Student: The target is 4-hydroxybenzoyl-CoA thioesterase from Azospirillum: MPAFVTQRAVRFSDCDPAGIVYFPRCFDLMNGVVEDWWTAMGFPWRTTIPERRLGLPTAVMTTEFLAPSFLGDPLTCSLTVVRIGGASLDLRHEVRSDGQLRFRAAQTVVCTSLDTHKSQPWPEDVRSAFAAYLESPHAHDPSA

The starting nanobody, numbered sequentially along its chain, is: EVQLVESGGGLVQAGGSLRLSCVASGIDISSNRMAWYRQPPGNERDWVATIYKDDTYYADSVKGRFTVSRDNAKNTLYLQMNSLEPEDTATYYCWDLTNPIWGQGTLVTVSS

Computed backbone of the complex, before any changes:
């Protein structure tokens, strides 16, 4: 399956006093997974964003919190591409521990120019790399 | 036809070293984003390392032990694996992120 998969662990700083993950930390975790995904594709944000002047704002994020996660839990984070638009990208996050789905999210990212702050088409090399993670070959949006 | 063929896998004791090769044909990989992935038995594929131009990137679990490189004259991608641990046991695949195809993989078994 064409997914980006990475491992995390629930740390003390992620939790409320009862050792249960505090929900805003889930978003920081998912953002880090996206960043690591871009690094794995050879487009680390540290250099890519300033060199190409790309902004990657999240336009929409829908999250379902399905089961609690506890201090020390191992987390398996998976990321797939649902749809590649001309200037947008739809991602699916799934976060599991020992096979149990703990939370999941749908995220839409928009390609913007840091010079104009307007949406722009994905650079072709970046767009080509997204295709390797497309969960359905027919989900690609040809209106690019 | 575009092909990526991995080789160099085998059985090695913990603490040992192996060098994997990925020979590309039908494309010139010298300027492509190339990566190594691995699939442990019964698990999903994990990213290992990426090379683009002179820049290299590594997963935390292999950083300092593995080195990705390439020989443009031979159109070949390499993964040098040192200080191998049983957790490194997996089928290793090379991947061309620019032309997303997988090879058949090469099995690495690290015995304790």
């Amino acid at each position: 399956m064409p997914a980006f998969v990475t491992q995390r662990a629930v740390r003390f700083s992620d939790c409320d006093p009862a050792g249960i993950v505090y929900f805003p930390r889930c978003f920081d975790l998912m953002n880090g997974v996206v960043e690591d995904w871009w690094t794995a594709m050879g487009f680390p944000w540290r250099t890519t964003i300033p060199e190409r002047r790309l902004g990657l704002p999240t336009a929409v994020m829908t999250t379902e919190f399905l089961a609690p996660s506890f201090l020390g839990d191992p987390l398996t984070c998976s990321l797939t591409v649902v749809r590649i638009g001309g200037a947008s990208l739809d991602l699916r996050h799934e976060v599991r521990s020992d096979g149990q789905l703990r939370f999941r999210a749908a995220q839409t990212v928009v390609c913007t120019s840091l010079d104009t702050h307007k949406s722009q088409p994905w650079p072709e090399d970046v767009r080509s790399a997204f295709a390797a993670y497309l969960e359905s070959p027919h989900a690609h949006d040809p209106s690019a | 036809e575009v092909q990526l063929v991995e080789s160099g896998g085998g059985l090695v004791q913990a603490g040992g070293s192996l060098r994997l090769s990925c020979v590309a044909s039908g494309i010139d990989i010298s300027s492509n984003r190339m990566a190594w992935y691995r699939q442990p038995p019964g698990n999903e594929r994990d990213w290992v390392a990426t090379i683009y131009k002179d820049d290299t990137y590594y997963a935390d679990s292999v950083k300092g032990r593995f080195t990705v490189s390439r020989d443009n004259a031979k159109n070949t991608l390499y993964l040098q694996m040192n200080s191998l641990e049983p957790e490194d046991t997996a089928t290793y695949y090379c991947w061309d992120l620019t032309n997303p195809i997988w090879g058949q993989g090469t099995l690495v078994t690290v015995s304790s």

No binder here has been made or tested, so all structures and binding effects are predictions.

How does the binder edit L97F, in CDR3, affect the favourability of binding?

Tutor: It is predicted to go down. Neither the starting design nor this variant has a reliable placement on the target, so contacts cannot explain why. The starting design remains our template, the best design so far.

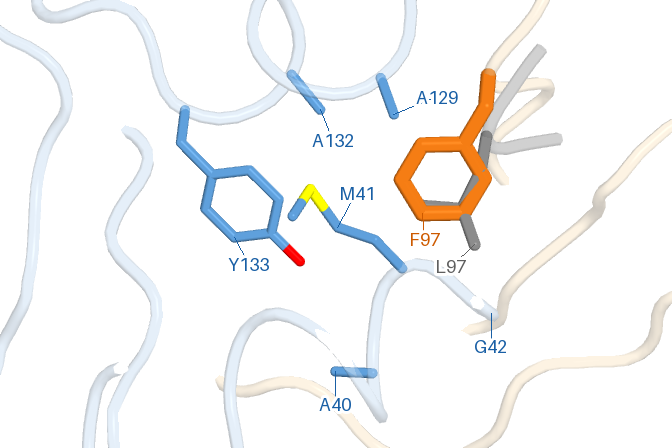
L97F is shown with the old side chain gray, the new one orange, and target residues including M41, A129 and A132 blue. These views use one predicted model apiece and draw its polar contacts as dashes; a bond that most other predictions lack is treated as absent in the text.

Student: How would you characterise Y57D in CDR2 together with T98F in CDR3?

Tutor: Unfavourable: predicted binding suffers. One loop trades an aromatic ring for a negative charge while the other gains a ring, and the nanobody still has no well-defined site.

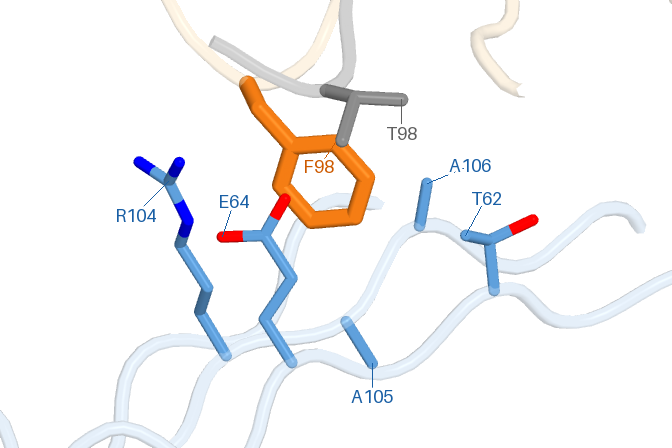
T98F is shown near target T62, E64 and R104, with the old binder laid onto the new pose.

Student: Do W95D and P100I, both in CDR3, sacrifice predicted binding strength?

Tutor: Yes, predicted strength is sacrificed. The loop loses a broad aromatic surface and a rigid proline, but there are no dependable contacts to show which matters.

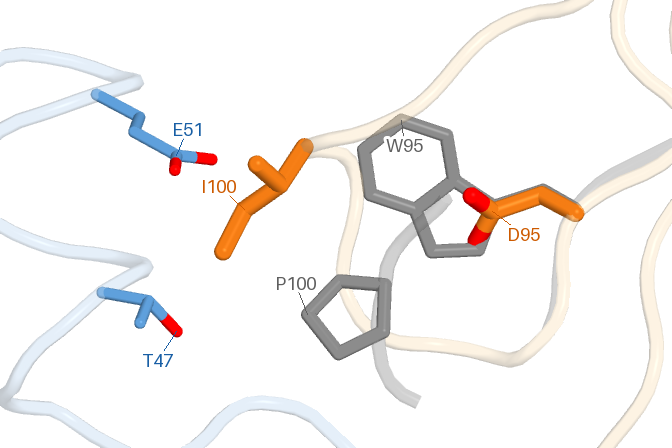
W95D and P100I appear with target T47 and E51, with the old binder laid onto the new pose.

Student: Would the L97M variant be expected to bind less well than the template?

Tutor: Yes, weaker binding is predicted. Methionine is hydrophobic like leucine, though longer and more flexible, and the binder's placement stays uncertain.

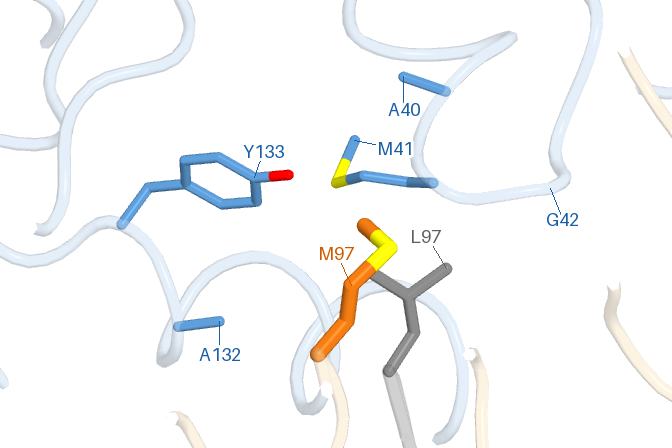
L97M is shown with target M41, A132 and Y133.

Student: What happens to the favourability of binding with Y57F and P100T?

Tutor: It is predicted to go up, and this variant becomes the template. A defined binding mode now emerges: binder F57 rests against target T39, G42 and P44, where a helix runs into a loop, and binder T100 meets the target's helical A132. A flat ring plausibly suits the glycine and proline surface, while replacing the binder's proline may let CDR3 adjust. Neither edit can take the credit alone.

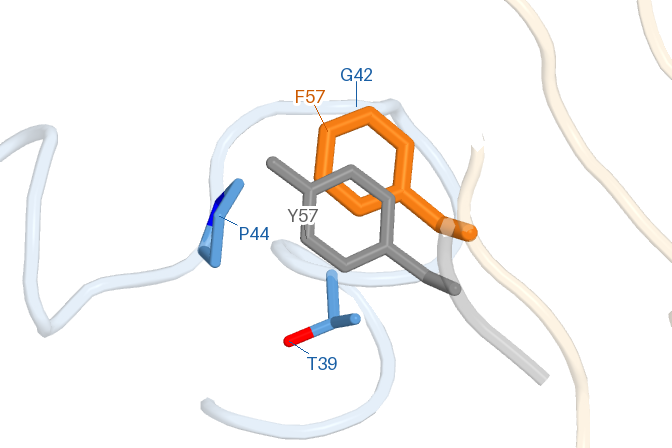
Y57F is shown with target T39, G42 and P44.

Student: What is the effect of R33T in CDR1 with Y52E in CDR2?

Tutor: Very unfavourable: predicted binding suffers greatly. In the template, binder R33 hydrogen-bonds to the backbone of target M41, lies against target F43 and forms a salt bridge with target D125, though it is also near the target's positive R52. Binder Y52 has no consistent contact. The variant loses its defined placement, perhaps because it removes the salt bridge and adds an acid that target D125 could repel.

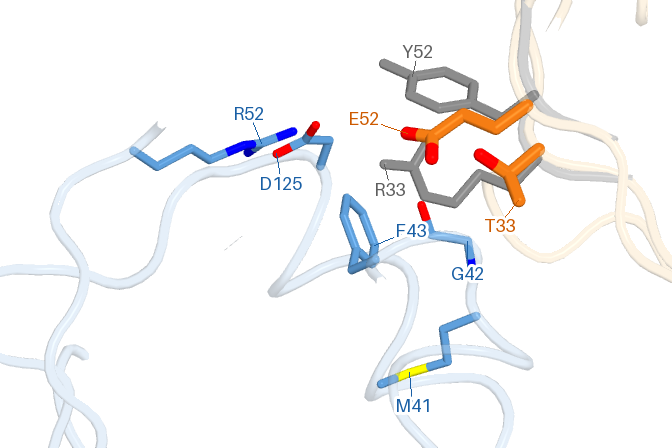
R33T and Y52E are laid onto the template's pose beside target M41, F43, R52 and D125.

Student: Does F57D combined with L97N cost predicted binding strength?

Tutor: Yes, a great deal of predicted strength is lost. Binder F57 covers target T39, G42 and P44 in the template, and binder L97 touches target M41. The variant has no trustworthy placement. Both new side chains are polar, and probably costly to bury against these largely nonpolar surfaces.

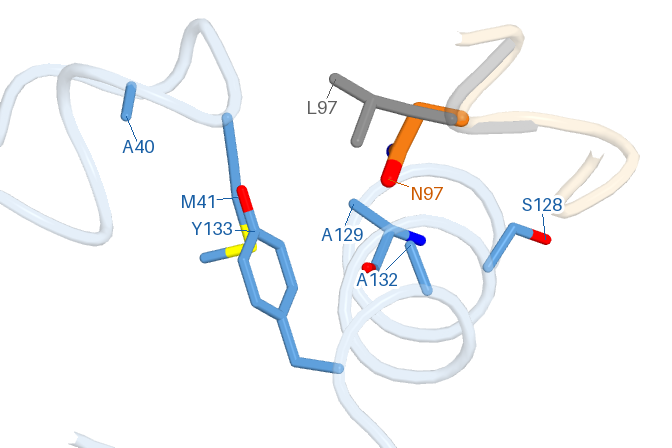
L97N is laid onto the template's pose near target M41, A129 and A132.

Student: Is weaker binding predicted for R33L with W95N?

Tutor: Yes, much weaker binding is expected. The binder gives up the polar bonds of R33 and the ring of W95, which lies against target M1, A132 and Y133, and no clear binding mode remains. Asparagine probably cannot cover the same surface, though either edit could be responsible.

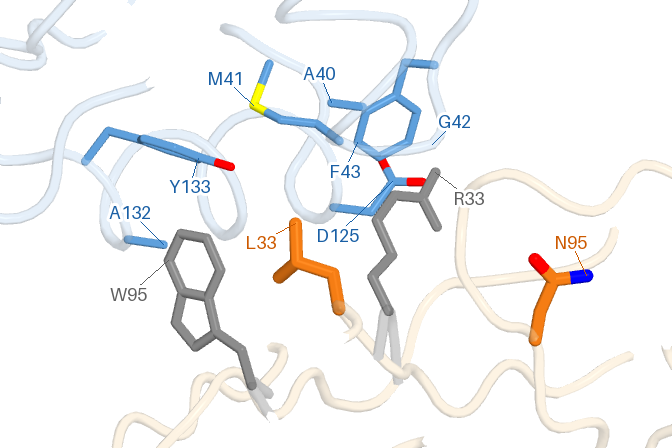
R33L and W95N are shown with target F43, D125, A132 and Y133.

Student: How do Y52D and L97F affect the favourability of binding?

Tutor: It falls in the prediction, and the placement becomes uncertain. Binder Y52 has no stable contact to lose, but phenylalanine may fit poorly where binder L97 meets target M41. The added negative charge could also contribute.

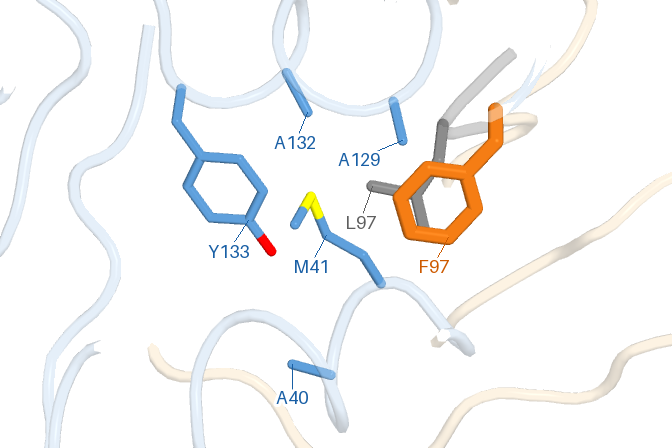
L97F is shown among target M41, A129, A132 and Y133.

Student: How would you describe the effect of L97A with T98Q?

Tutor: Unfavourable: modelled binding suffers. In the template, binder L97 contacts target M41, while binder T98 only grazes target S128. The variant cannot be placed reliably. Alanine may be too short to stand in for leucine, but its effect cannot be separated from glutamine's.

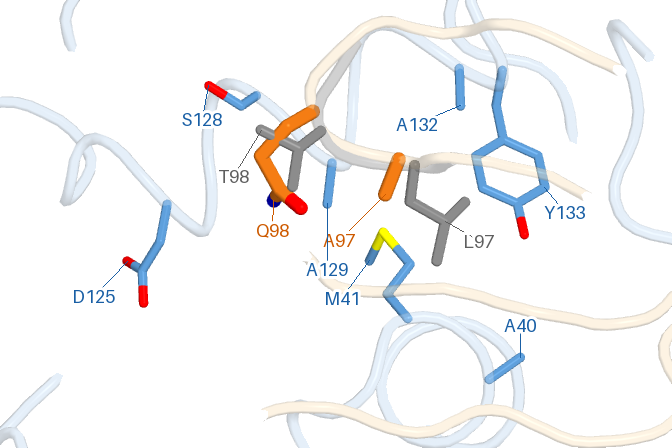
L97A and T98Q are laid onto the template's pose near target M41, S128 and A132.

Student: Do Y52F and F57M give up modelled binding strength?

Tutor: Yes, predicted strength drops, and the binding mode is no longer clear. Binder position 52 loses a hydroxyl with no regular partner, and position 57 loses the ring lying on target T39, G42 and P44. A flexible methionine may match that surface less well, despite being hydrophobic.

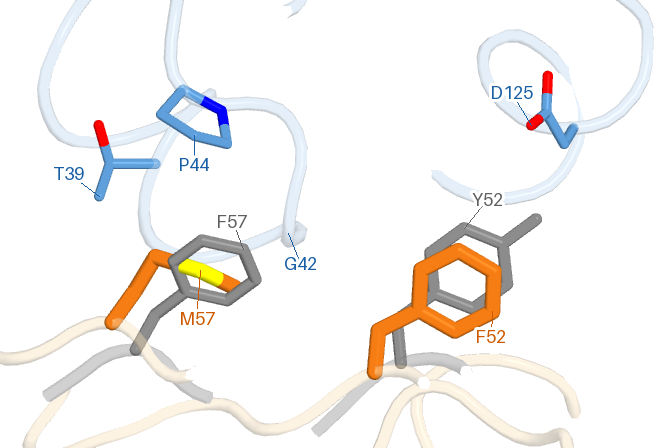
Y52F and F57M are shown with target T39, G42, P44 and D125.

Student: Would L97V alone be expected to bind less well than the template?

Tutor: Yes, weaker binding is expected. Binder L97 reaches target M41, whereas the valine variant has no dependable contacts. Valine is one carbon smaller, which suggests that size matters here.

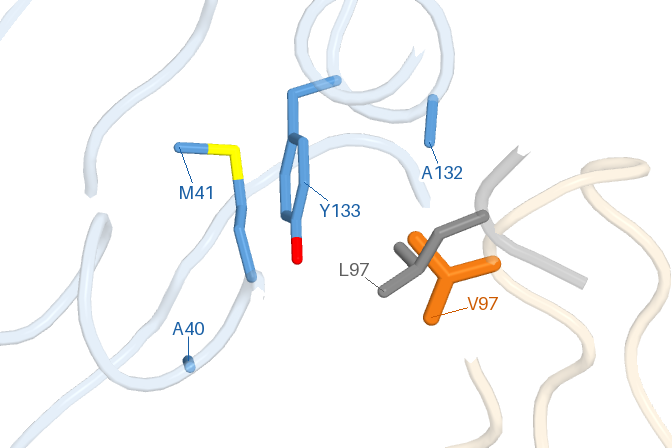
L97V is shown with target A40, M41, A132 and Y133.

Student: How does the favourability of binding respond to F57S with W95Y?

Tutor: It is computed to go down. Serine removes the binder's ring from target T39, G42 and P44, and tyrosine offers a smaller ring than tryptophan to target M1, A132 and Y133. Reduced coverage of either patch could explain why the variant finds no definite position.

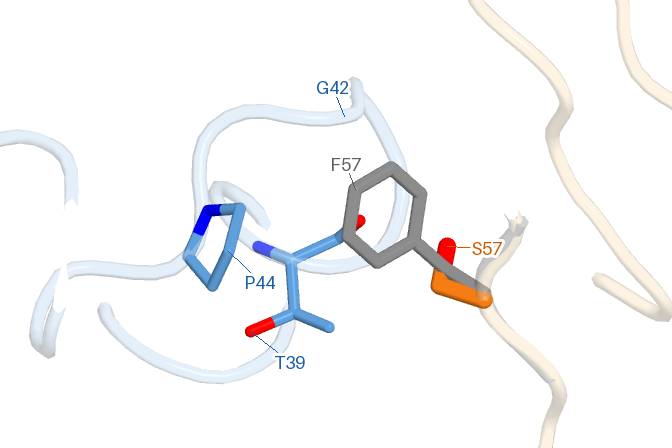
F57S is laid onto the template's pose beside target T39, G42 and P44.

Student: How would you characterise R33I together with F57Y?

Tutor: Highly favourable: predicted binding improves greatly, and both edits enter the template. Binder I33 keeps the contact with target F43, giving up arginine's backbone hydrogen bond and salt bridge but also its closeness to the like charge of target R52. Binder Y52 now lies against target F43 and hydrogen-bonds to target D125. The restored binder Y57 covers target T39, G42 and P44, just as phenylalanine does.

A shorter, neutral residue at 33 may relieve repulsion and let binder Y52 engage, although the two edits are not tested separately.

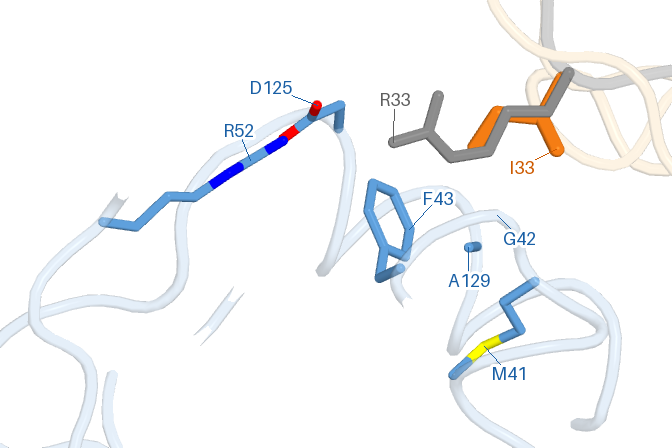
R33I is shown with target M41, F43, R52 and D125.

Student: Does T98S sacrifice predicted binding strength?

Tutor: Yes, predicted strength falls sharply. Binder T98 merely brushes target S128, yet removing one methyl group leaves the placement unresolved. That contact does not explain so large a loss; threonine may help shape CDR3.

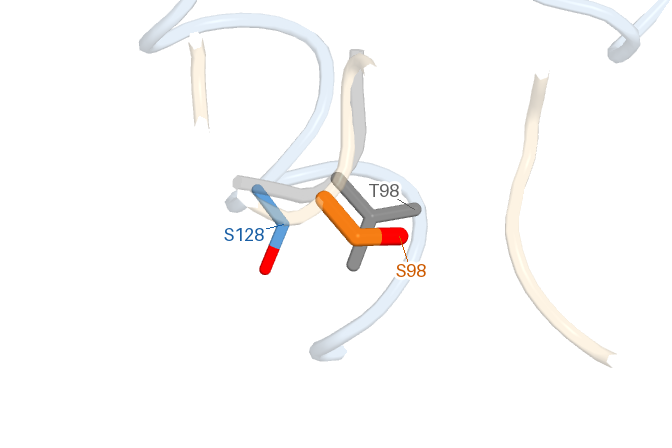
T98S is laid onto the template's pose beside target S128.

Student: Would the L97I variant be expected to bind less well than the template?

Tutor: No, better binding is predicted, and the edit joins the template. Binder L97 touches target M41 and A132 at this stage, whereas I97 rests on the target's helical A129. Isoleucine has leucine's size but branches nearer the backbone, which may fit this helix better. Branching alone seems insufficient, since valine shares it and fares worse on an earlier template.

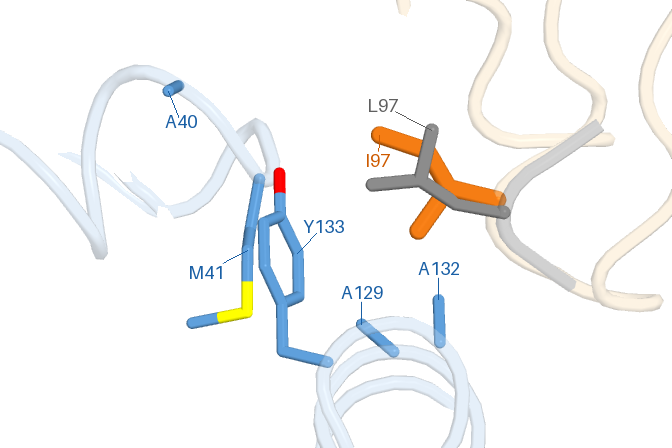
L97I is shown with target M41, A129 and A132.

Student: How is the favourability of binding affected by Y57V?

Tutor: It is predicted to go down steeply. Binder Y57 spans target T39, G42 and P44, and with valine there is no convincing binding mode. This single edit is the clearest sign that the patch prefers a broad ring to a small hydrophobic group.

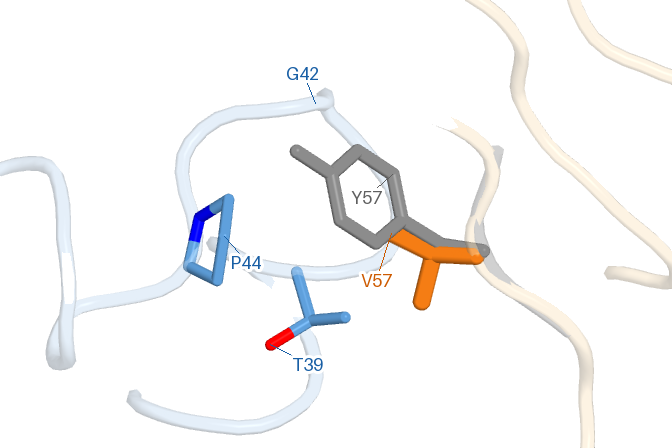
Y57V is laid onto the template's pose beside target T39, G42 and P44.

Student: What is the effect of I33Y on binding?

Tutor: Strongly unfavourable: predicted binding suffers badly. Binder I33 sits against target F43, but the tyrosine variant has no reliable placement. The larger ring may crowd the space that binder Y52 also uses.

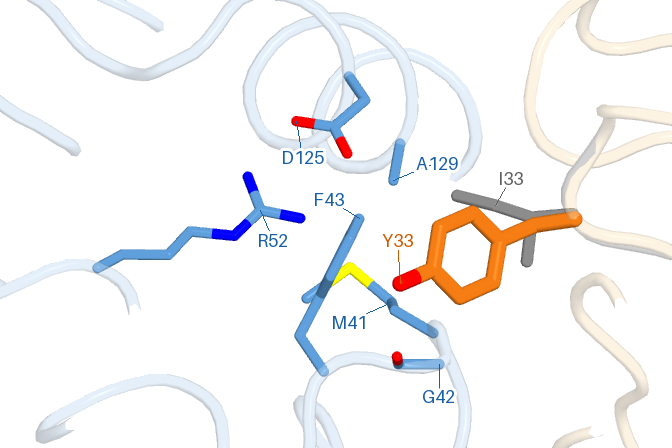
I33Y is laid onto the template's pose near target F43, R52 and D125.

Student: Which design comes out best overall?

Tutor: It is the template carrying R33I, L97I and P100T, with position 57 back at its original tyrosine. It is predicted to bind far better than the start, though its modelled interface is only moderately certain. Its sequence is: EVQLVESGGGLVQAGGSLRLSCVASGIDISSNIMAWYRQPPGNERDWVATIYKDDTYYADSVKGRFTVSRDNAKNTLYLQMNSLEPEDTATYYCWDITNTIWGQGTLVTVSS

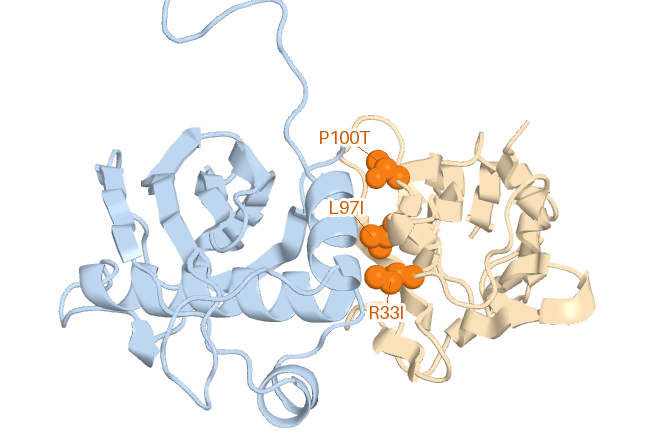
The whole final complex shows the target in pale blue and the binder in pale orange, with the R33I, L97I and P100T side chains as orange spheres.

Student: What does this target want from a binder?

Tutor: The predictions favour closely fitted, mostly nonpolar contact with two target stretches, T39 to P44 and D125 to Y133. For the first, they favour an aromatic ring at binder position 57 and isoleucine at 33 against target F43. Binder Y52 links the stretches, touching target F43 and hydrogen-bonding to target D125. For the second, they favour binder W95 on target A132 and Y133, binder I97 on target A129, and threonines at 98 and 100, although the evidence for 52, 95 and 100 comes from paired edits.

Unedited binder residues complete the modelled interface. Y37 hydrogen-bonds to target Y133 and T50 to the backbone of target A40, while W47 lies on target T39 and A40. Binder E44 and W102 touch target V5 and P2, respectively.

The predictions argue against losing the ring at 57, putting tyrosine at 33, or using smaller, aromatic or more flexible side chains at 97. Every variant that adds an acid also fares worse, though always alongside another edit. Even conservative edits need care: T98S and L97V weaken predicted binding, while L97I strengthens it.